# Mutations in a minibinder against a phage virion morphogenesis protein

The target is a phage virion morphogenesis protein from Caudoviricetes.

Target sequence: MAEIVLETIVDVSRPTLRIKAYQDRVEGASLAAFMQGFAAPLLQDRAHDRFEDEGDSASGKWKPLQPSTIARREKAGQVPIKINDRTGTMRAWVENAQGRITAVKYAAVLEWPGTPSNRTVGKKLKVAQMGLPTPYTPPRPVVAIEGEDLLTILVAMENWIGAVP

Starting binder: MKEKMEEAIKEIREKFSDKTGEEAQVFQTIFDKIEKAASSPYELIEAMSEISKIVKEYPGEFGKELNKAKRQIFKAMLKAFL

Co-folded model of the target and the binder:
Amino acid sequence: MAEIVLETIVDVSRPTLRIKAYQDRVEGASLAAFMQGFAAPLLQDRAHDRFEDEGDSASGKWKPLQPSTIARREKAGQVPIKINDRTGTMRAWVENAQGRITAVKYAAVLEWPGTPSNRTVGKKLKVAQMGLPTPYTPPRPVVAIEGEDLLTILVAMENWIGAVP
Amino acid sequence: MKEKMEEAIKEIREKFSDKTGEEAQVFQTIFDKIEKAASSPYELIEAMSEISKIVKEYPGEFGKELNKAKRQIFKAMLKAFL
Repeated sequence: MAEIVLETIVDVSRPTLRIKAYQDRVEGASLAAFMQGFAAPLLQDRAHDRFEDEGDSASGKWKPLQPSTIARREKAGQVPIKINDRTGTMRAWVENAQGRITAVKYAAVLEWPGTPSNRTVGKKLKVAQMGLPTPYTPPRPVVAIEGEDLLTILVAMENWIGAVP
Repeated sequence: MKEKMEEAIKEIREKFSDKTGEEAQVFQTIFDKIEKAASSPYELIEAMSEISKIVKEYPGEFGKELNKAKRQIFKAMLKAFL
């Protein structure tokens, strides 16, 4: 049976979801291929849905934008008004992020979405995850995984490992 | 389930049918890999891994277009097999 450890690593500079798989019967390269072909695409797909729905079913809707924020965006032509999606740069980066995959003998780790090289994207992602105390901005998490999706990854990984020649 | 996947691939292929030259060849490669794997969830995962490697070769707007197609293919795979 594969062991899956889900860690959400949240720090000031690099919010990261970490999925580790261990299996002593397959090469880590096979686990890395699963991370690339299933786990990372699932996280991308769920992030797309999270931006579309402005939240997710587990954590609820993201807190609404303040009226002053809406007014500023409308004045700047930044429409339609979407939470976490003022200009689209952070959203585009997250939706296209494949993460970082490392493999060792019997394990692979996916760190998703990875570290953005663009500092503005990194700052926007940090603010989305943690919010700000002054002026107050509530957290509106972009990097997340629901429990059902983690179970989906576990079941798919177990079946895929059993099918590897 | 193969039929569901083949129908979805046809619809997604149509959405990206306006490409020419090298871009059209890259999309053709992606769709051929998925069509070859369409009857097997486990072959689809391997094909998706190969497609992810292809997408990485194309930074910029074309890579974003490829990733959009990949995401739609992956969502179809989930619906067909889960």

All structures and outcomes here are model predictions, not experimental measurements.

## K70R

Binder Lys70, on helix 4, only grazes target Gln44 and Gln98. With K70R, the design is predicted to bind far more loosely than the start, which remains the running best. Arg70 hydrogen-bonds to Gln44, but binder Ser52 loses its hold on target Gln36, which may outweigh the gain.

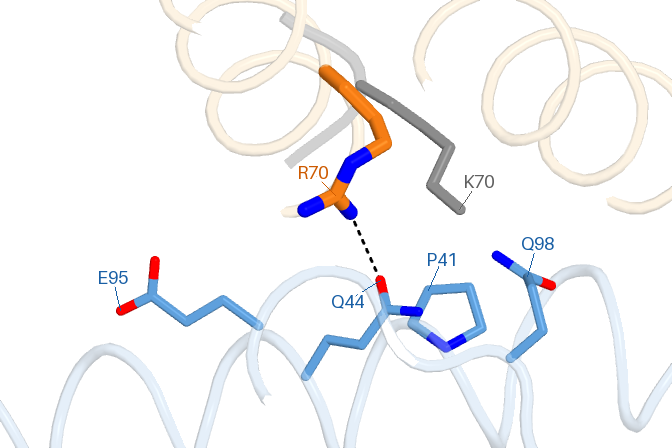
K70R near target Gln44 and Gln98, with the old side chain gray, the new one orange and target residues blue. Dashes in these pictures mark polar contacts in a single prediction; the text goes by what most predictions agree on, which may be fewer bonds.

## K64E

Binder Lys64, on helix 4, brushes target Ala92 and Asn96. For the K64E variant, the modelled interface binds better, and this becomes the running best. Glu64 rests against Asn96, so a shorter, acidic side chain may suit this polar spot.

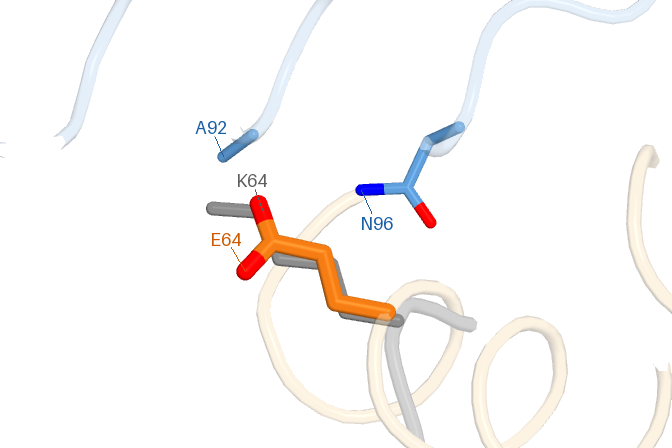
K64E with target Ala92 and Asn96.

## I45V

Binder Ile45, on helix 3, lies against target Phe34, Gly37, Phe38 and Trp160. I45V renders the binder less potent in the prediction. Valine, one carbon smaller, no longer reaches Phe38 and probably underfills this aromatic patch.

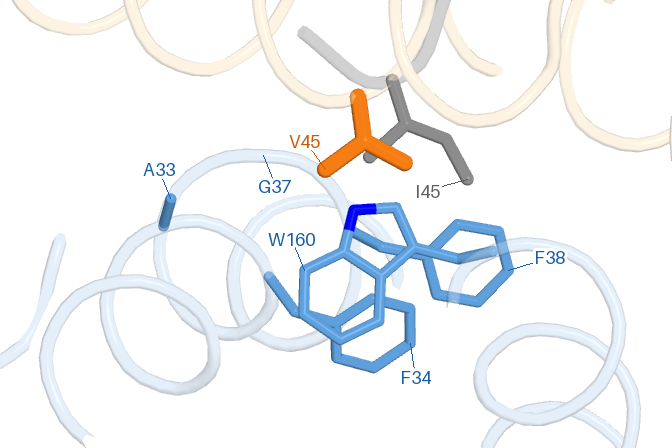
I45V with target Phe34, Gly37, Phe38 and Trp160.

## Y42Q+I45V+K70R

Binder Tyr42 covers target Trp160, Ala163, Val164 and Pro165, while binder Ile45 fills the aromatic patch and Lys70 now hydrogen-bonds to target Gln44. Predicted binding deteriorates sharply after Y42Q+I45V+K70R. Gln42 keeps only Val164, Val45 loses target Phe38, and Arg70 lacks the hydrogen bond. Each loss may contribute.

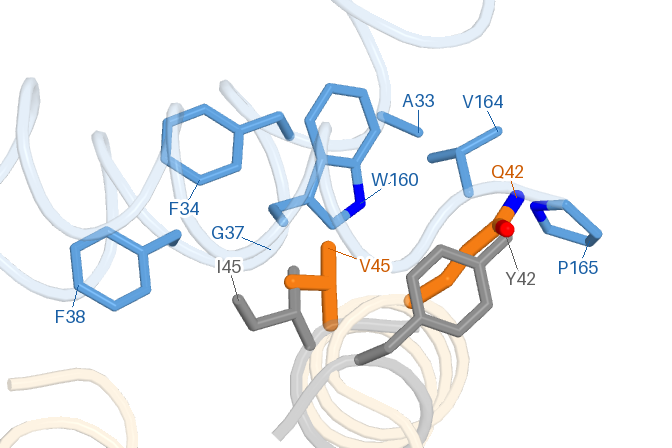
I45V and Y42Q with target Phe38, Trp160 and Val164.

## Y42F+I45V+M48K

Binder Tyr42 and Ile45 both touch target Trp160, and binder Met48 lies over target Gly37. Y42F+I45V+M48K gives a far looser predicted binder than the running best. The model cannot place it reliably, so contacts offer no explanation.

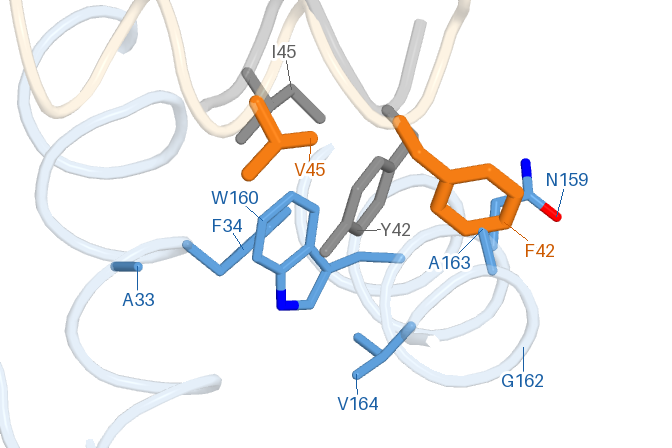
I45V and Y42F laid onto the earlier design's pose, near target Phe34, Trp160 and Ala163.

## F74Y

Binder Phe74, on helix 4, sits against target Phe38, Pro41 and Leu42. For the F74Y variant, the interface is predicted to bind much worse. No dependable bound arrangement emerges, though the added hydroxyl may be costly to bury among nonpolar neighbours.

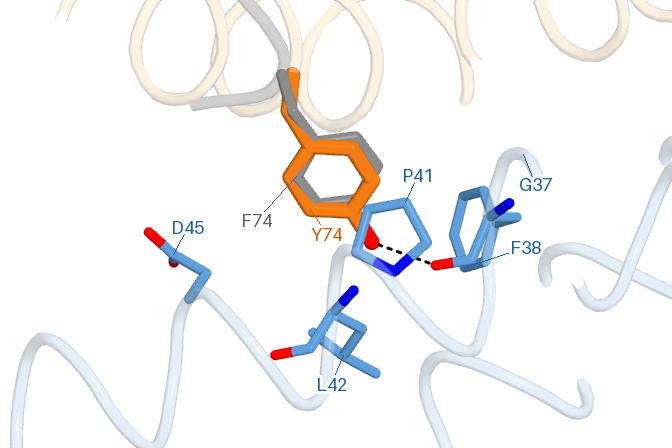
F74Y with target Phe38, Pro41 and Leu42.

## P41K+I45V+E46H

On binder helix 3, Pro41 has no lasting target contact, Ile45 fills the aromatic patch, and Glu46 leans on target Trp160. P41K+I45V+E46H renders the binder more potent in the model, and these mutations join K64E in the running best.

Lys41 reaches target Asn159, and His46 hydrogen-bonds to Trp160. Val45 again misses target Phe38, which binder Phe81 now touches. Since I45V alone is unfavorable, the gain probably involves one or both of its companions.

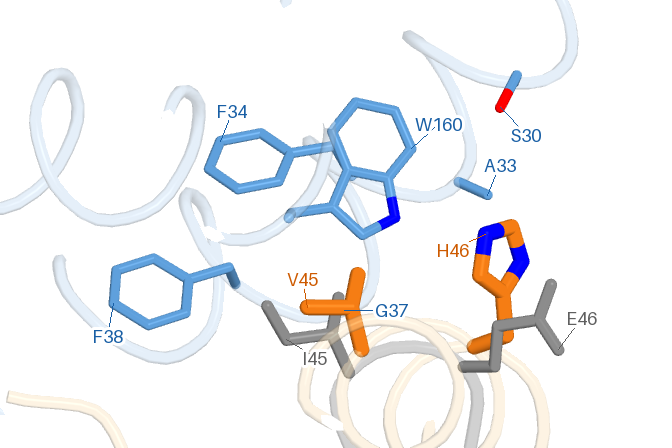
I45V and E46H with target Phe34, Phe38 and Trp160.

## Y42Q+P59Q+L78Q

In the binder, Tyr42 covers the target's C-terminal end, loop residue Pro59 has no stable contact, and Leu78 meets target Phe38. Computed binding deteriorates after Y42Q+P59Q+L78Q. Gln59 gains target Asn96, but Gln42 gives up target Ala163 and Pro165, and Gln78 only skims Phe38. Reduced nonpolar packing is a likely cause.

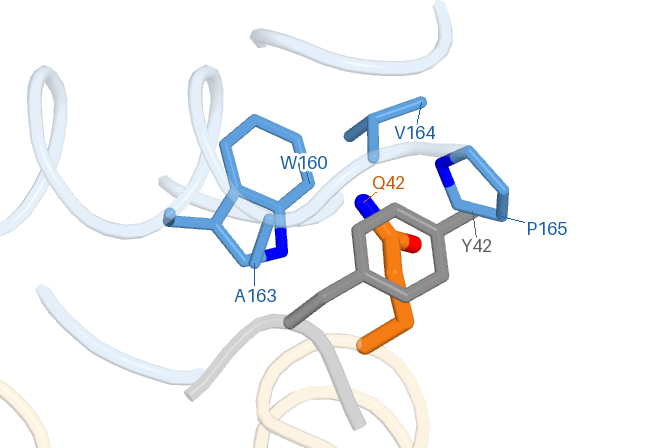
Y42Q with target Trp160, Ala163, Val164 and Pro165.

## S52N+K70R+L78Q

Binder Ser52 hydrogen-bonds to target Gln36 and Gln98, Lys70 to target Gln44, and Leu78 touches target Phe38. With S52N+K70R+L78Q, the binder is predicted to be far looser than the running best. Asn52 retains serine's hydrogen bonds, while Arg70 and Gln78 make only glancing contact. Those weakened helix 4 contacts may be responsible, though the effects are not separated.

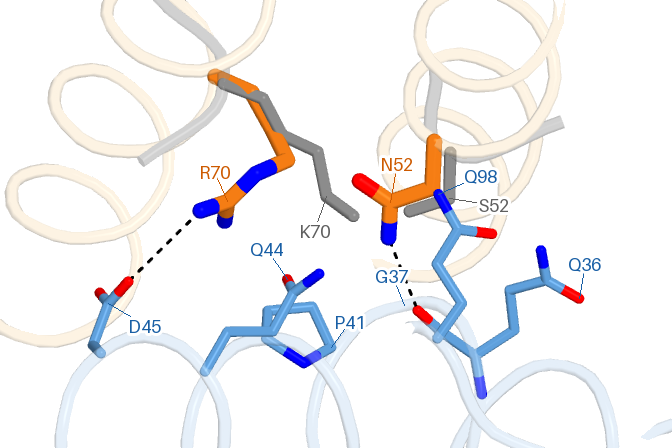
S52N and K70R with target Gln36, Gln44 and Gln98.

## V45Y+S49Y+F81W

Binder Val45 occupies the aromatic patch, Ser49 hydrogen-bonds to target Gln36, and Phe81 touches target Phe38, Ala156 and Asn159. For V45Y+S49Y+F81W, the modelled interface binds far worse. Both new tyrosines reach target Trp160, but Tyr49 lacks serine's hydrogen bond, Trp81 hardly meets the target, and binder Tyr42 loses Trp160. The combined bulk probably disturbs the fit.

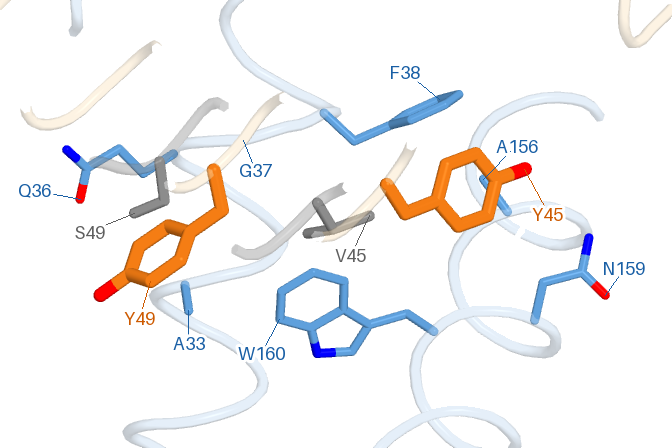
V45Y and S49Y with target Gln36, Phe38 and Trp160.

## K70R

In the running best, binder Lys70 hydrogen-bonds to target Gln44. K70R is predicted to render this binder less potent. Arg70 also bonds to Gln44, so the contacts do not explain the preference for lysine.

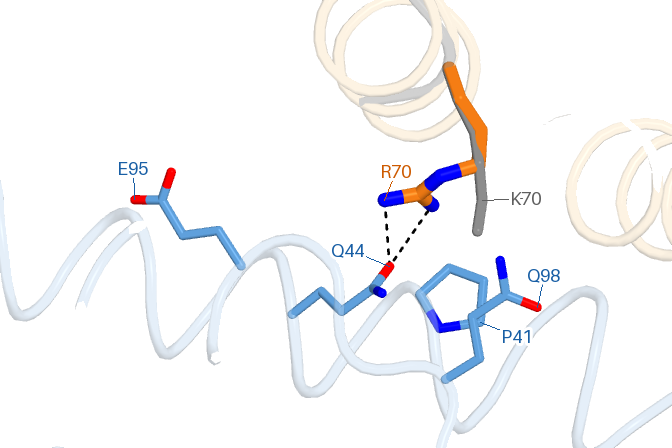
K70R with target Pro41, Gln44, Glu95 and Gln98.

## Y42Q+F74Y+K75R

Binder Tyr42 covers the target's C-terminal end, Phe74 sits on target Phe38, Pro41, Leu42 and Asp45, and Lys75 forms salt bridges with target Asp45 and Asp49. Expected binding deteriorates greatly after Y42Q+F74Y+K75R. Tyr74 and Arg75 keep the same partners, while Gln42 holds only target Trp160. The earlier F74Y result suggests the hydroxyl contributes, and K75R cannot be judged separately.

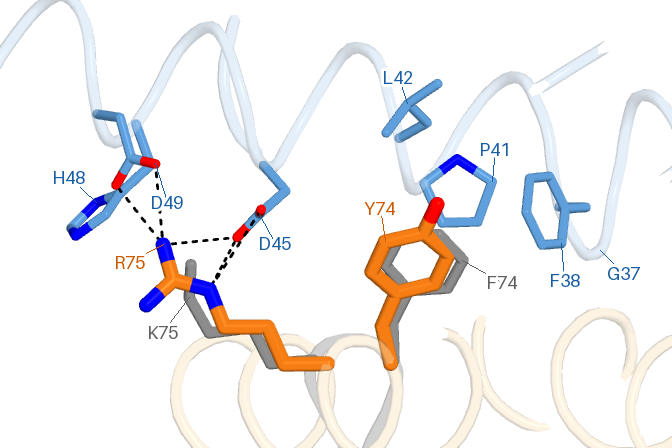
F74Y and K75R with target Phe38, Asp45 and Asp49.

## N67L

Binder Asn67, on helix 4, rests against target Asn96. N67L yields a looser predicted binder than the running best. Leu67 touches target Glu95 as well as Asn96, but binder His46 and Ser52 lose hydrogen bonds elsewhere. Leucine may be a poor match for these polar neighbours.

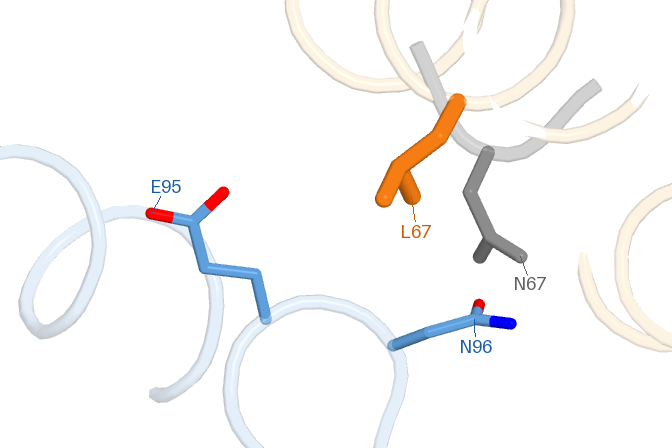
N67L with target Glu95 and Asn96.

## K56Q+E57K+L82N

Binder Lys56 touches target Gln98, Glu57 has no persistent partner, and terminal Leu82 meets target Val155. For K56Q+E57K+L82N, the computed interface binds much worse. Gln56 keeps Gln98, but neither Lys57 nor Asn82 engages the target, and binder Lys41 and Phe81 lose target Asn159. Lost nonpolar contact or rearranged charges could contribute.

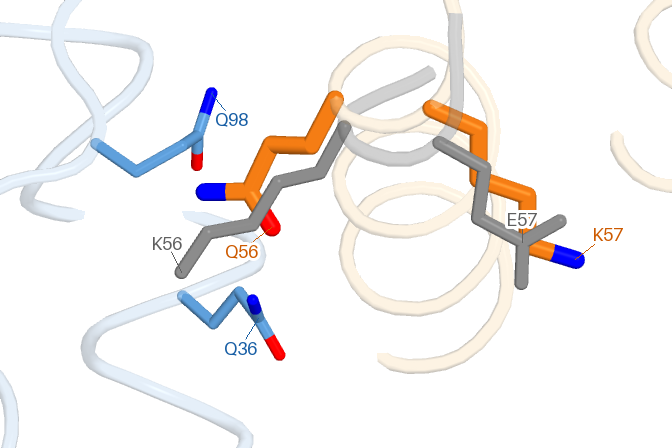
K56Q and E57K with target Gln36 and Gln98.

## K19S

Binder Lys19 lies in a loop without regular target contact. K19S leaves the binder's predicted potency about the same and is not carried forward. Ser19 also stays off the interface, which likely explains the indifference.

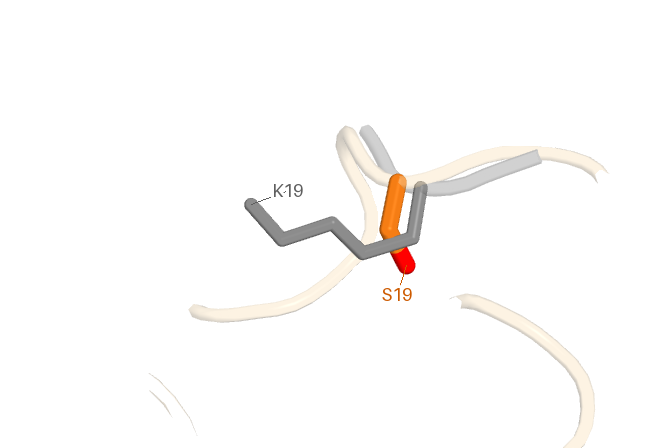
K19S, with no target residue close enough to draw.

## F74Y

In the running best, binder Phe74 contacts target Phe38, Pro41, Leu42 and Asp45. Predicted binding deteriorates steeply after F74Y. Tyr74 keeps these neighbours, but binder Lys41, His46 and Lys75 lose interactions with target Asn159, Trp160 and Asp49, respectively. Accommodating the hydroxyl may shift the binder.

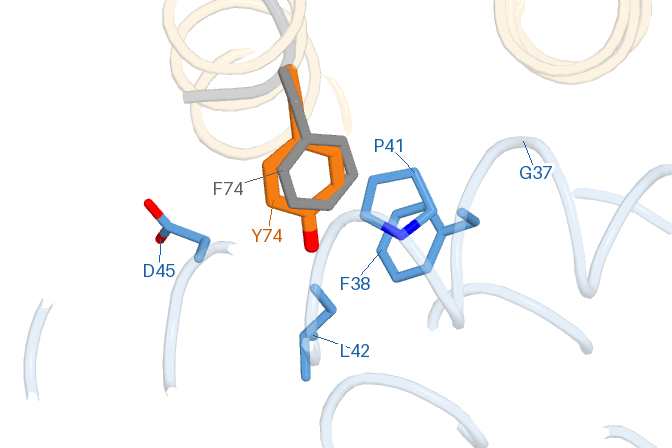
F74Y with target Phe38, Pro41, Leu42 and Asp45.

## The overall best design

The best design carries P41K+I45V+E46H+K64E and is predicted to bind better than the start, with a confidently modelled interface.

Final binder: MKEKMEEAIKEIREKFSDKTGEEAQVFQTIFDKIEKAASSKYELVHAMSEISKIVKEYPGEFGEELNKAKRQIFKAMLKAFL

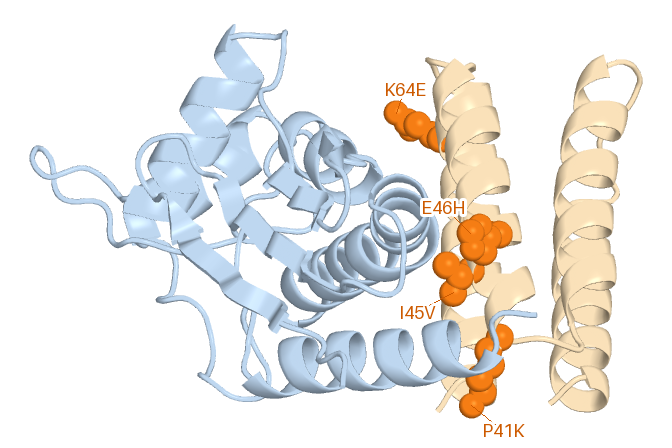
The final complex, with the target pale blue, the binder pale orange and side chains that differ from the start as orange spheres.

## What this target wants from a binder

The predictions favor a nonpolar core on binder helices 3 and 4. Binder Phe74, Met77, Leu78 and Phe81 surround target Phe38, binder Tyr42 covers target Trp160 and the chain's end, and binder Leu82 meets target Val155. Binder position 45 suits a branched aliphatic residue, with isoleucine preferred in the only direct comparison, although the final design carries valine.

Around this core, the favored binder residues are polar: Glu64 and Asn67 at target Asn96, Lys70 at target Gln44, Lys75 at target Asp45 and Asp49, and small Ser49 and Ser52 at target Gln36. Binder Lys41 and His46 are supported only in combination.

The predictions argue most directly against tyrosine at binder position 74, arginine at 70 and leucine at 67. Combined mutations also suggest avoiding bulky rings at 45 and 49, tryptophan at 81, and amide side chains at 42, 78 and 82.